The starting design is a 74-residue minibinder that lies with its second helix along a DUF2218 domain-containing protein from Burkholderia.

Target sequence: MTARPAMPGARPATFVSTAEVSVPQADRVLFKLCKHYAIKVPVVFDEHRATVDFPYGVCRMLRTDDVLQLRCEADSSEQLEQVQYVMDEHLGLMSRNRALVVAWERGA

Starting design: NLIATIKLLMKIERRIRKKARRYSELSVELDKALKSGGSSFADINDILEEMDDAVNEIIMLIKTFRETIEMAQQ

Co-folded model of the target and the binder:
Amino acid sequence: MTARPAMPGARPATFVSTAEVSVPQADRVLFKLCKHYAIKVPVVFDEHRATVDFPYGVCRMLRTDDVLQLRCEADSSEQLEQVQYVMDEHLGLMSRNRALVVAWERGA
Amino acid sequence: NLIATIKLLMKIERRIRKKARRYSELSVELDKALKSGGSSFADINDILEEMDDAVNEIIMLIKTFRETIEMAQQ
């Protein structure tokens, strides 16, 4: 058995959802999320964007000063919903807005 | 593997401890600001926002800790 390098998107993503969320201090929120996720999973990020490689799917984020754009990708609807659920909860916590509602739109 | 799981749990615990320490430091700063004649309500609100951040980060870390245990029990 040969070990393959960890490659984001090694499997074709068949389920996609996106959202755009108003988040004050989006730079701080993106940074805090990335530091948290990097404890357990591969994260590639810079000042404006990030890719988080969960075991069940991928979340890609791109920020402005006060907007966070998200794209979740997974191999199944159930896994996609798992990525969405995690992001919903974490965005509420990290934005200091427990009433935050993320409006996910299914792609393709 | 059990060893890898324990190392991960220890890493999560260290992060929880760090954030709890930060919260404690902020609590001291809040006390100073309340006793100071020069602190504005905006300054006090900034401290409270950081305390809220620390609490929310701890909540996320505890959830990750529980998830790690649950996955290891499967």

On that helix, Glu49, Asp53 and Glu57 face a basic patch formed by the target's Arg28, Lys32 and Arg96, while Met60 nestles among target His36, His90, Leu93 and Met94. The binder's first helix rests Leu8, Lys11 and Arg15 against target Ile39. All structures and binding outcomes here are computed predictions, not measurements.

## Position 49

What happens when Glu49, on the binder's second helix, changes to Asn? Predicted binding is improved. The salt bridge to target Arg96 gives way to a backbone hydrogen bond with the same residue, and the packing remains. The shorter, neutral side chain may let the arginine settle closer. This variant becomes the baseline, the design on which further steps build.

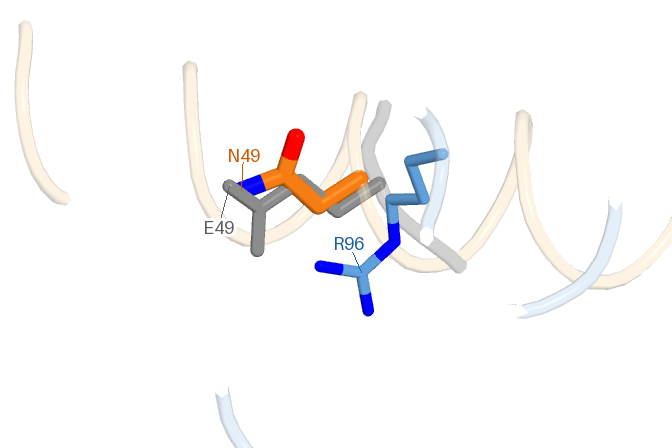
Glu49 to Asn beside target Arg96, with the old side chain gray, the new one orange and target residues blue. Here and below, any dashes link polar atoms that lie close in one sampled model; a bond that most other predictions lack is treated as absent in the text.

## Position 52

How does binder Asp52 to Gln fare? It is predicted to be strongly deleterious and is dropped. Asp52 lay against target Arg96, whereas the variant cannot be placed reliably on the target. That modest contact does not explain so large an effect.

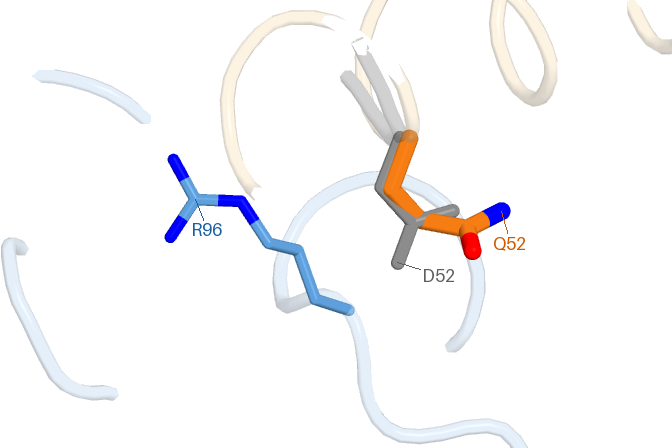
Asp52 to Gln near target Arg96, overlaid on the baseline pose.

## Positions 15 and 60

What if the binder takes Arg15 to Phe together with Met60 to Arg? The pair underperforms badly in silico, so the baseline stands. Arg15 touched target Ile39 and hydrogen-bonded to the Lys35 backbone, and Met60 filled a largely nonpolar pocket. Now no convincing complex forms. Burying a charge in that pocket is plausibly costly, though either substitution could be responsible.

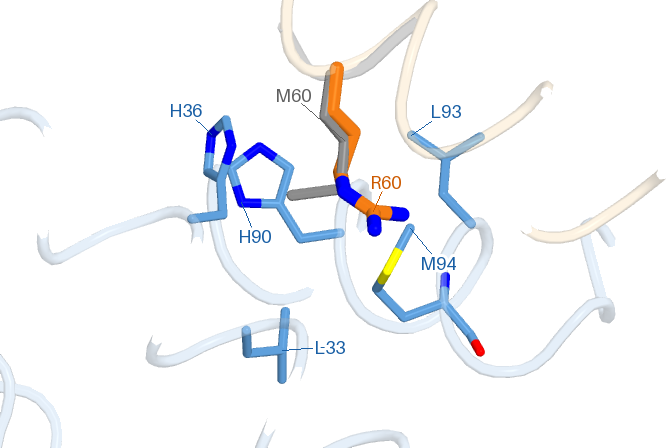
Met60 to Arg on the baseline pose, among target Leu33, His36, His90, Leu93 and Met94.

## Positions 49 and 61

And binder Asn49 to Tyr with Leu61 to Ile? Predicted binding is greatly reduced, and neither is kept. Asn49 had its backbone hydrogen bond to target Arg96, while Leu61 only grazed target His36 and Ile39. The variant has no dependable placement. A bulky ring may crowd the arginine, or branched isoleucine may suit the helix less well.

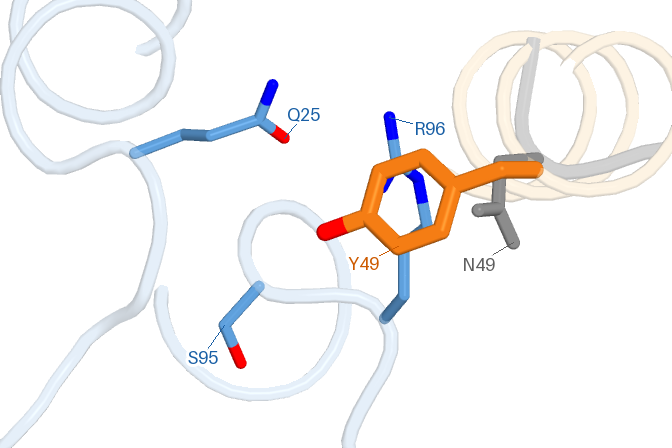
Asn49 to Tyr on the baseline pose, near target Gln25, Ser95 and Arg96.

## Position 71

What does Met71 to Glu do, near the end of the binder's second helix? It is expected to help, and it joins the baseline. Methionine made no lasting contact, but glutamate forms a salt bridge with target Lys40, apparently putting an idle position to work.

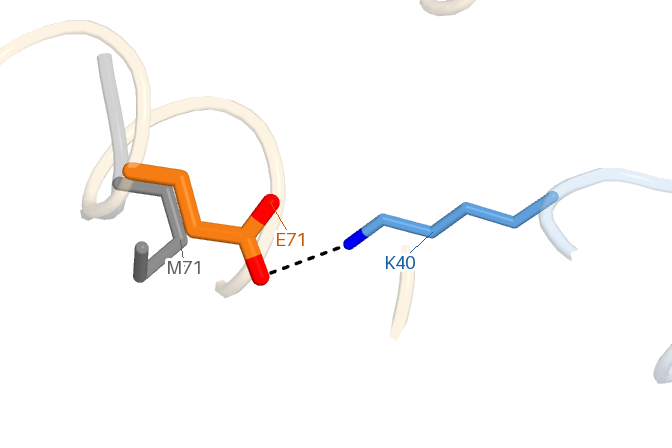
Met71 to Glu beside target Lys40.

## Positions 15 and 61

How does the binder respond to Arg15 to Asp plus Leu61 to Glu? Predicted binding is reduced, and both are set aside. Asp15 still touches target Ile39, and like-charge pairings disappear between binder Arg15 and target Lys35, and between binder Lys19 and target Lys32. Glu61 brushes target His36 and Ile39 as leucine did. These contacts do not account for the loss, although a carboxylate may sit poorly beside nonpolar isoleucine.

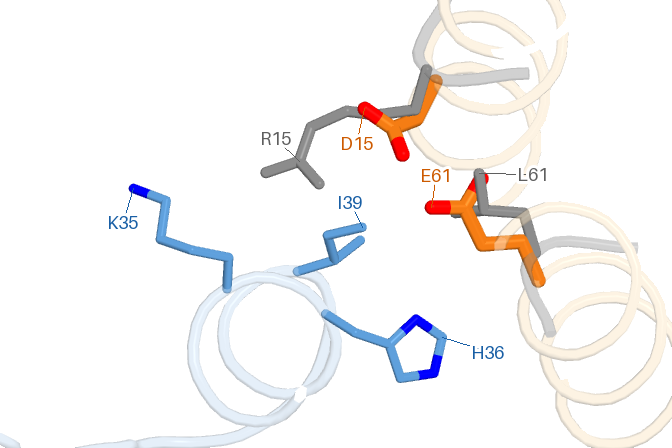
Arg15 to Asp and Leu61 to Glu with target Lys35, His36 and Ile39.

## Positions 49 and 59

What comes of pairing binder Asn49 to Tyr with Ile59 to Gly? The combination is expected to hurt severely and is discarded. Asn49 engaged target Arg96 and Ile59 leaned on target Leu93, but the variant finds no clear binding position. Glycine removes a packing side chain and tends to loosen helices. Tyr49 is also suspect, having appeared in both this step and an earlier large loss, though never alone.

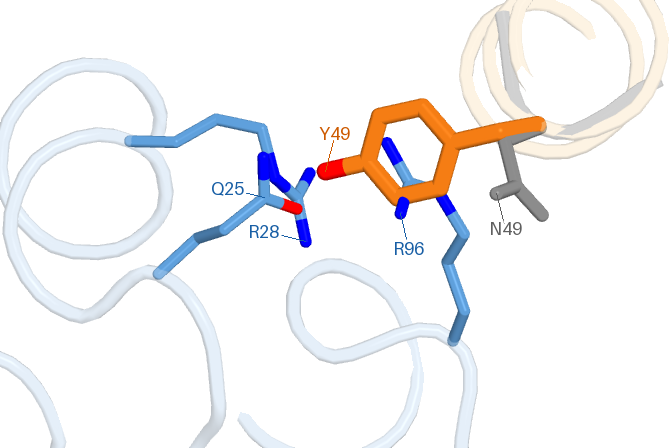
Asn49 to Tyr on the baseline pose, near target Gln25, Arg28 and Arg96.

## Position 57

What is the effect of binder Glu57 to Leu? Predicted binding falls sharply, so glutamate stays. It formed a salt bridge with target Lys32 while resting against target Met94, and with leucine no trustworthy arrangement emerges. Leucine could supply nonpolar contact, so the charge is probably what is missed.

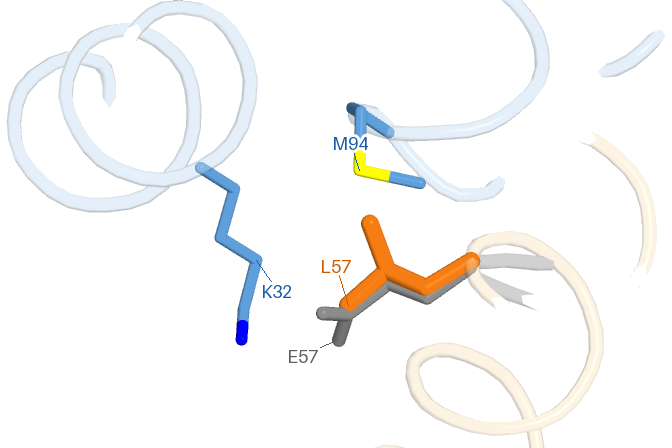
Glu57 to Leu on the baseline pose, with target Lys32 and Met94.

## Position 15

What about Arg15 to Glu alone, on the binder's first helix? This is predicted to be beneficial and is carried forward. Glu15 only skims target Ile39, but a positive charge no longer sits beside target Lys35, and binder Lys19 is no longer close to target Lys32. Reduced repulsion is the likely gain. Asp15 offered the same relief, so that earlier loss may reflect its partner Glu61 or aspartate's poorer fit to a helix.

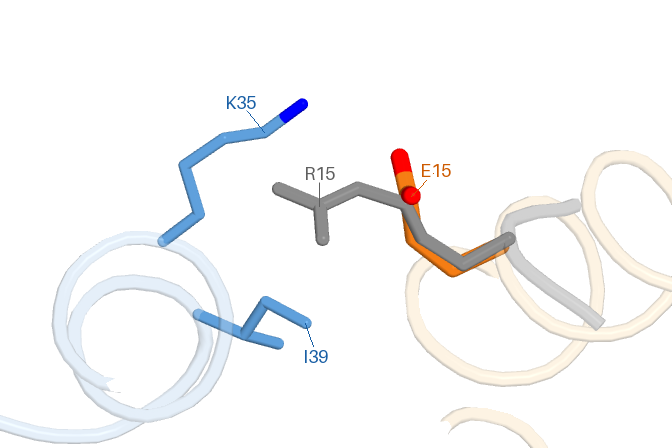
Arg15 to Glu near target Lys35 and Ile39.

## Positions 11 and 53

Where do binder Lys11 to Trp and Asp53 to Gln lead? They underperform by a wide margin in silico and are not retained. Lys11 lay on target Ile39, and Asp53 formed salt bridges with target Arg28 and Arg96. The variant's placement is uncertain, and the lost charge cannot be separated from the added bulk of tryptophan.

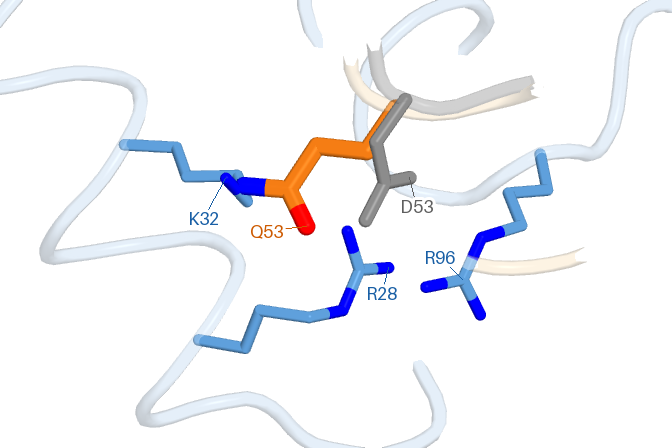
Asp53 to Gln on the baseline pose, among target Arg28, Lys32 and Arg96.

## Position 53

How does binder Asp53 to Gly do by itself? It is predicted to be highly deleterious, leaving the baseline as it was. Aspartate linked target Arg28 and Arg96 and pressed against Lys32, and without it no well-defined complex appears. This suggests an electrostatic anchor, although glycine's flexibility may add to the damage.

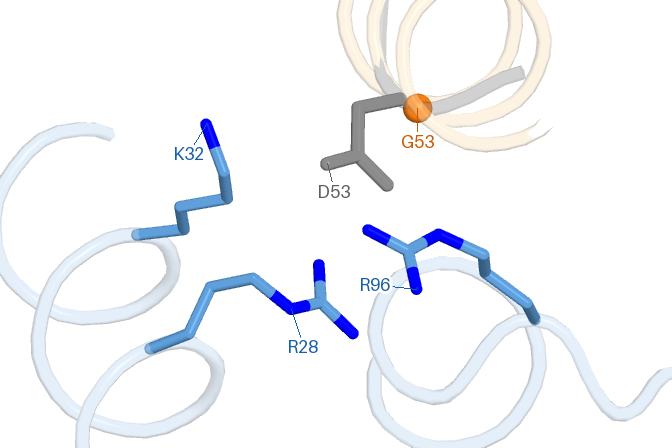
Asp53 to Gly on the baseline pose, among target Arg28, Lys32 and Arg96.

## Positions 8 and 56

What follows from binder Leu8 to Ala with Asn56 to Ser? The pair is expected to hurt and is left behind. Ala8 loses leucine's contact with target Ile39 and Lys40. Ser56 keeps the packing and the hydrogen bond to the backbone of target Leu93, but loses the bond to target Arg98. Binder Thr64 gains contact with target Lys40, seemingly too little to offset the shorter reach of the new side chains.

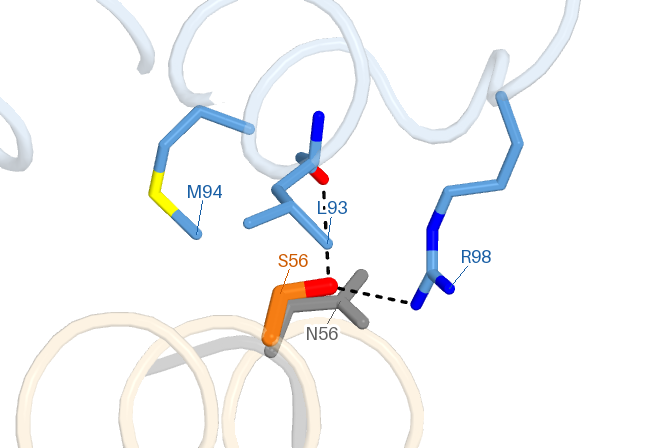
Asn56 to Ser beside target Leu93, Met94 and Arg98.

## Positions 61 and 64

What if the binder carries Leu61 to Tyr and Thr64 to Asn? Predicted binding is much reduced, and neither is adopted. Tyr61 touches target Ile39 as well as His36, while position 64 switches its hydrogen bond from target His36 to Lys40. Farther off, binder Asp53 gains contacts with target Lys32 and Arg96, but binder Asn49 loses its backbone bond to that arginine and binder Glu57 its salt bridge to that lysine. The pair may shift how the whole helix sits.

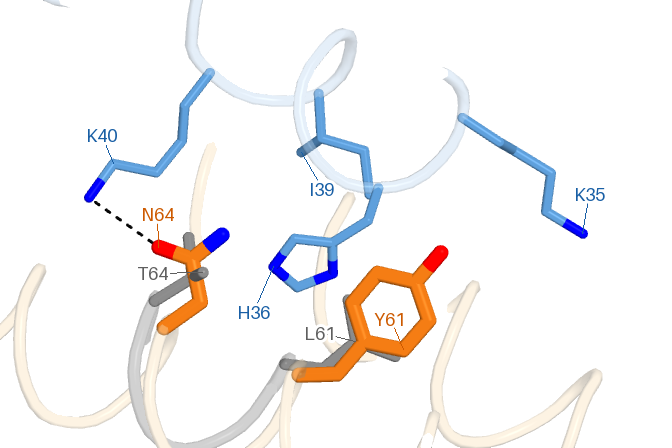
Leu61 to Tyr and Thr64 to Asn with target Lys35, His36, Ile39 and Lys40.

## Positions 53 and 61

How do binder Asp53 to Gly and Leu61 to Glu behave together? They fall far short in silico, and the baseline holds. Asp53 paired with target Arg28 and Arg96, and Leu61 touched target His36, but the variant has no credible binding mode. Gly53 alone already caused a large loss, so this says little about Glu61.

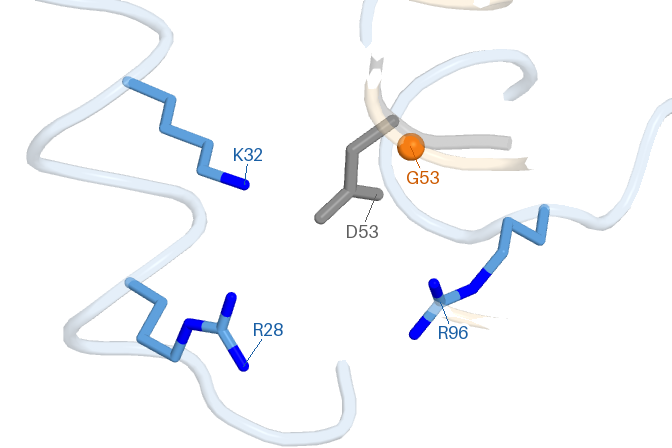
Asp53 to Gly with target Arg28, Lys32 and Arg96.

## Positions 63 and 73

What do binder Lys63 to Gln and Gln73 to Met bring? The variant outperforms the baseline in silico and replaces it. Lys63 had a salt bridge to target Glu89, whereas Gln63, whose amide can both donate and accept, hydrogen-bonds to target Glu89 and His90. Position 73 makes no persistent contact before or after. Gln63 is the likelier contributor, but this step does not isolate it.

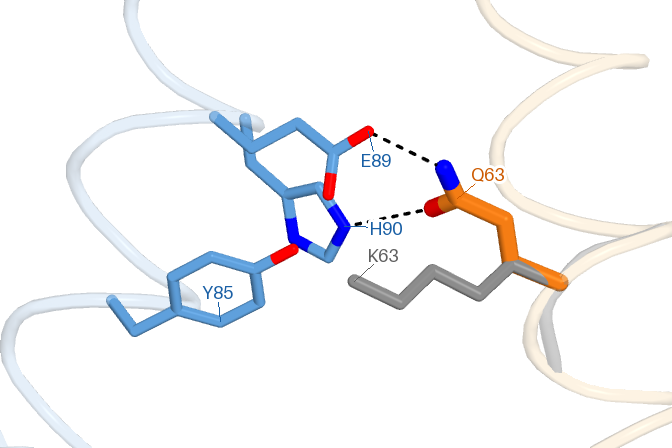
Lys63 to Gln near target Tyr85, Glu89 and His90.

## Position 60

How does binder Met60 to Phe compare? It is expected to hurt considerably, so methionine remains. The ring keeps contact with target His36, His90 and Met94, but trades Leu93 for Tyr37. Binder Asp53 and Glu57 gain contacts, yet binder Lys11 and Glu15 leave target Ile39, and binder Asn49 loses its backbone bond to target Arg96. A rigid ring seems to displace the binder where flexible methionine adapts to the pocket.

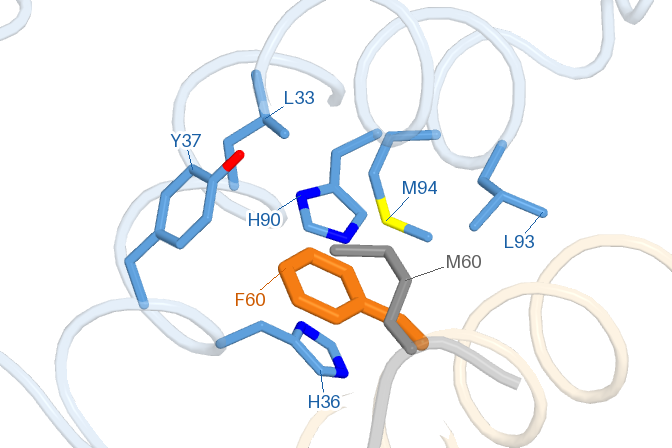
Met60 to Phe among target Leu33, His36, Tyr37, His90, Leu93 and Met94.

## Position 52 again

What does binder Asp52 to Gln do on the present baseline? It is predicted to be roughly neutral and is not taken up. Gln52 rests on target Arg96, which aspartate now scarcely reaches, while binder Asn56 loses its hydrogen bond to target Arg98. These changes may cancel. The same substitution caused a large predicted loss earlier, so its effect appears to depend on the surrounding sequence.

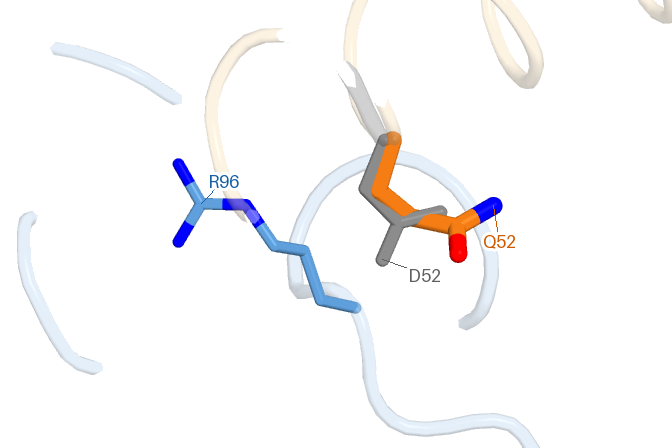
Asp52 to Gln beside target Arg96.

## What this target wants

The best design overall carries Arg15 to Glu, Glu49 to Asn, Lys63 to Gln, Met71 to Glu and Gln73 to Met. It far outperforms the start in silico, and its interface is predicted with confidence.

Final design: NLIATIKLLMKIEREIRKKARRYSELSVELDKALKSGGSSFADINDILNEMDDAVNEIIMLIQTFRETIEEAMQ

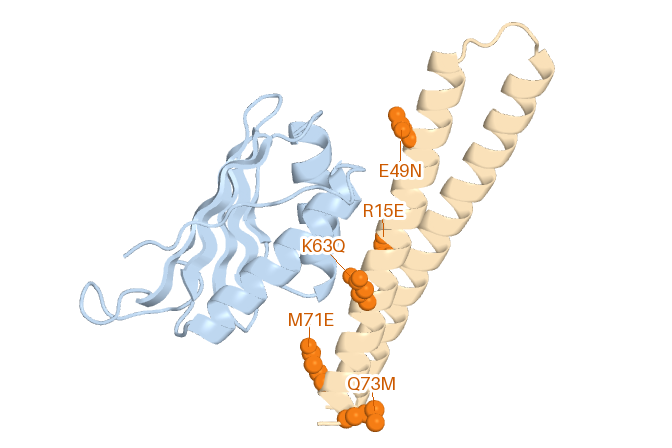
The final complex, with the target pale blue, the binder pale orange and side chains that differ from the start as orange spheres.

The predictions favor a binder that meets this target's positive charges with well-placed acids: Asp53 between target Arg28 and Arg96, Glu57 at target Lys32, Glu71 at target Lys40, and Glu15 in place of an arginine near target Lys35. Charge pairing is not preferred everywhere, since the best design uses neutral amides at binder positions 49 and 63.

At the center, they favor a flexible, nonpolar Met60. Around it, the binder retains Leu8, Ile59 and Leu61 for packing and Asn56 and Thr64 for hydrogen bonds, though these were changed only in pairs. The predictions argue against removing the acids at positions 53 and 57 or putting a ring at position 60. More tentatively, they discourage a charge at 60 or 61, bulky aromatics at 11, 49 or 61, and glycine within the binding helix.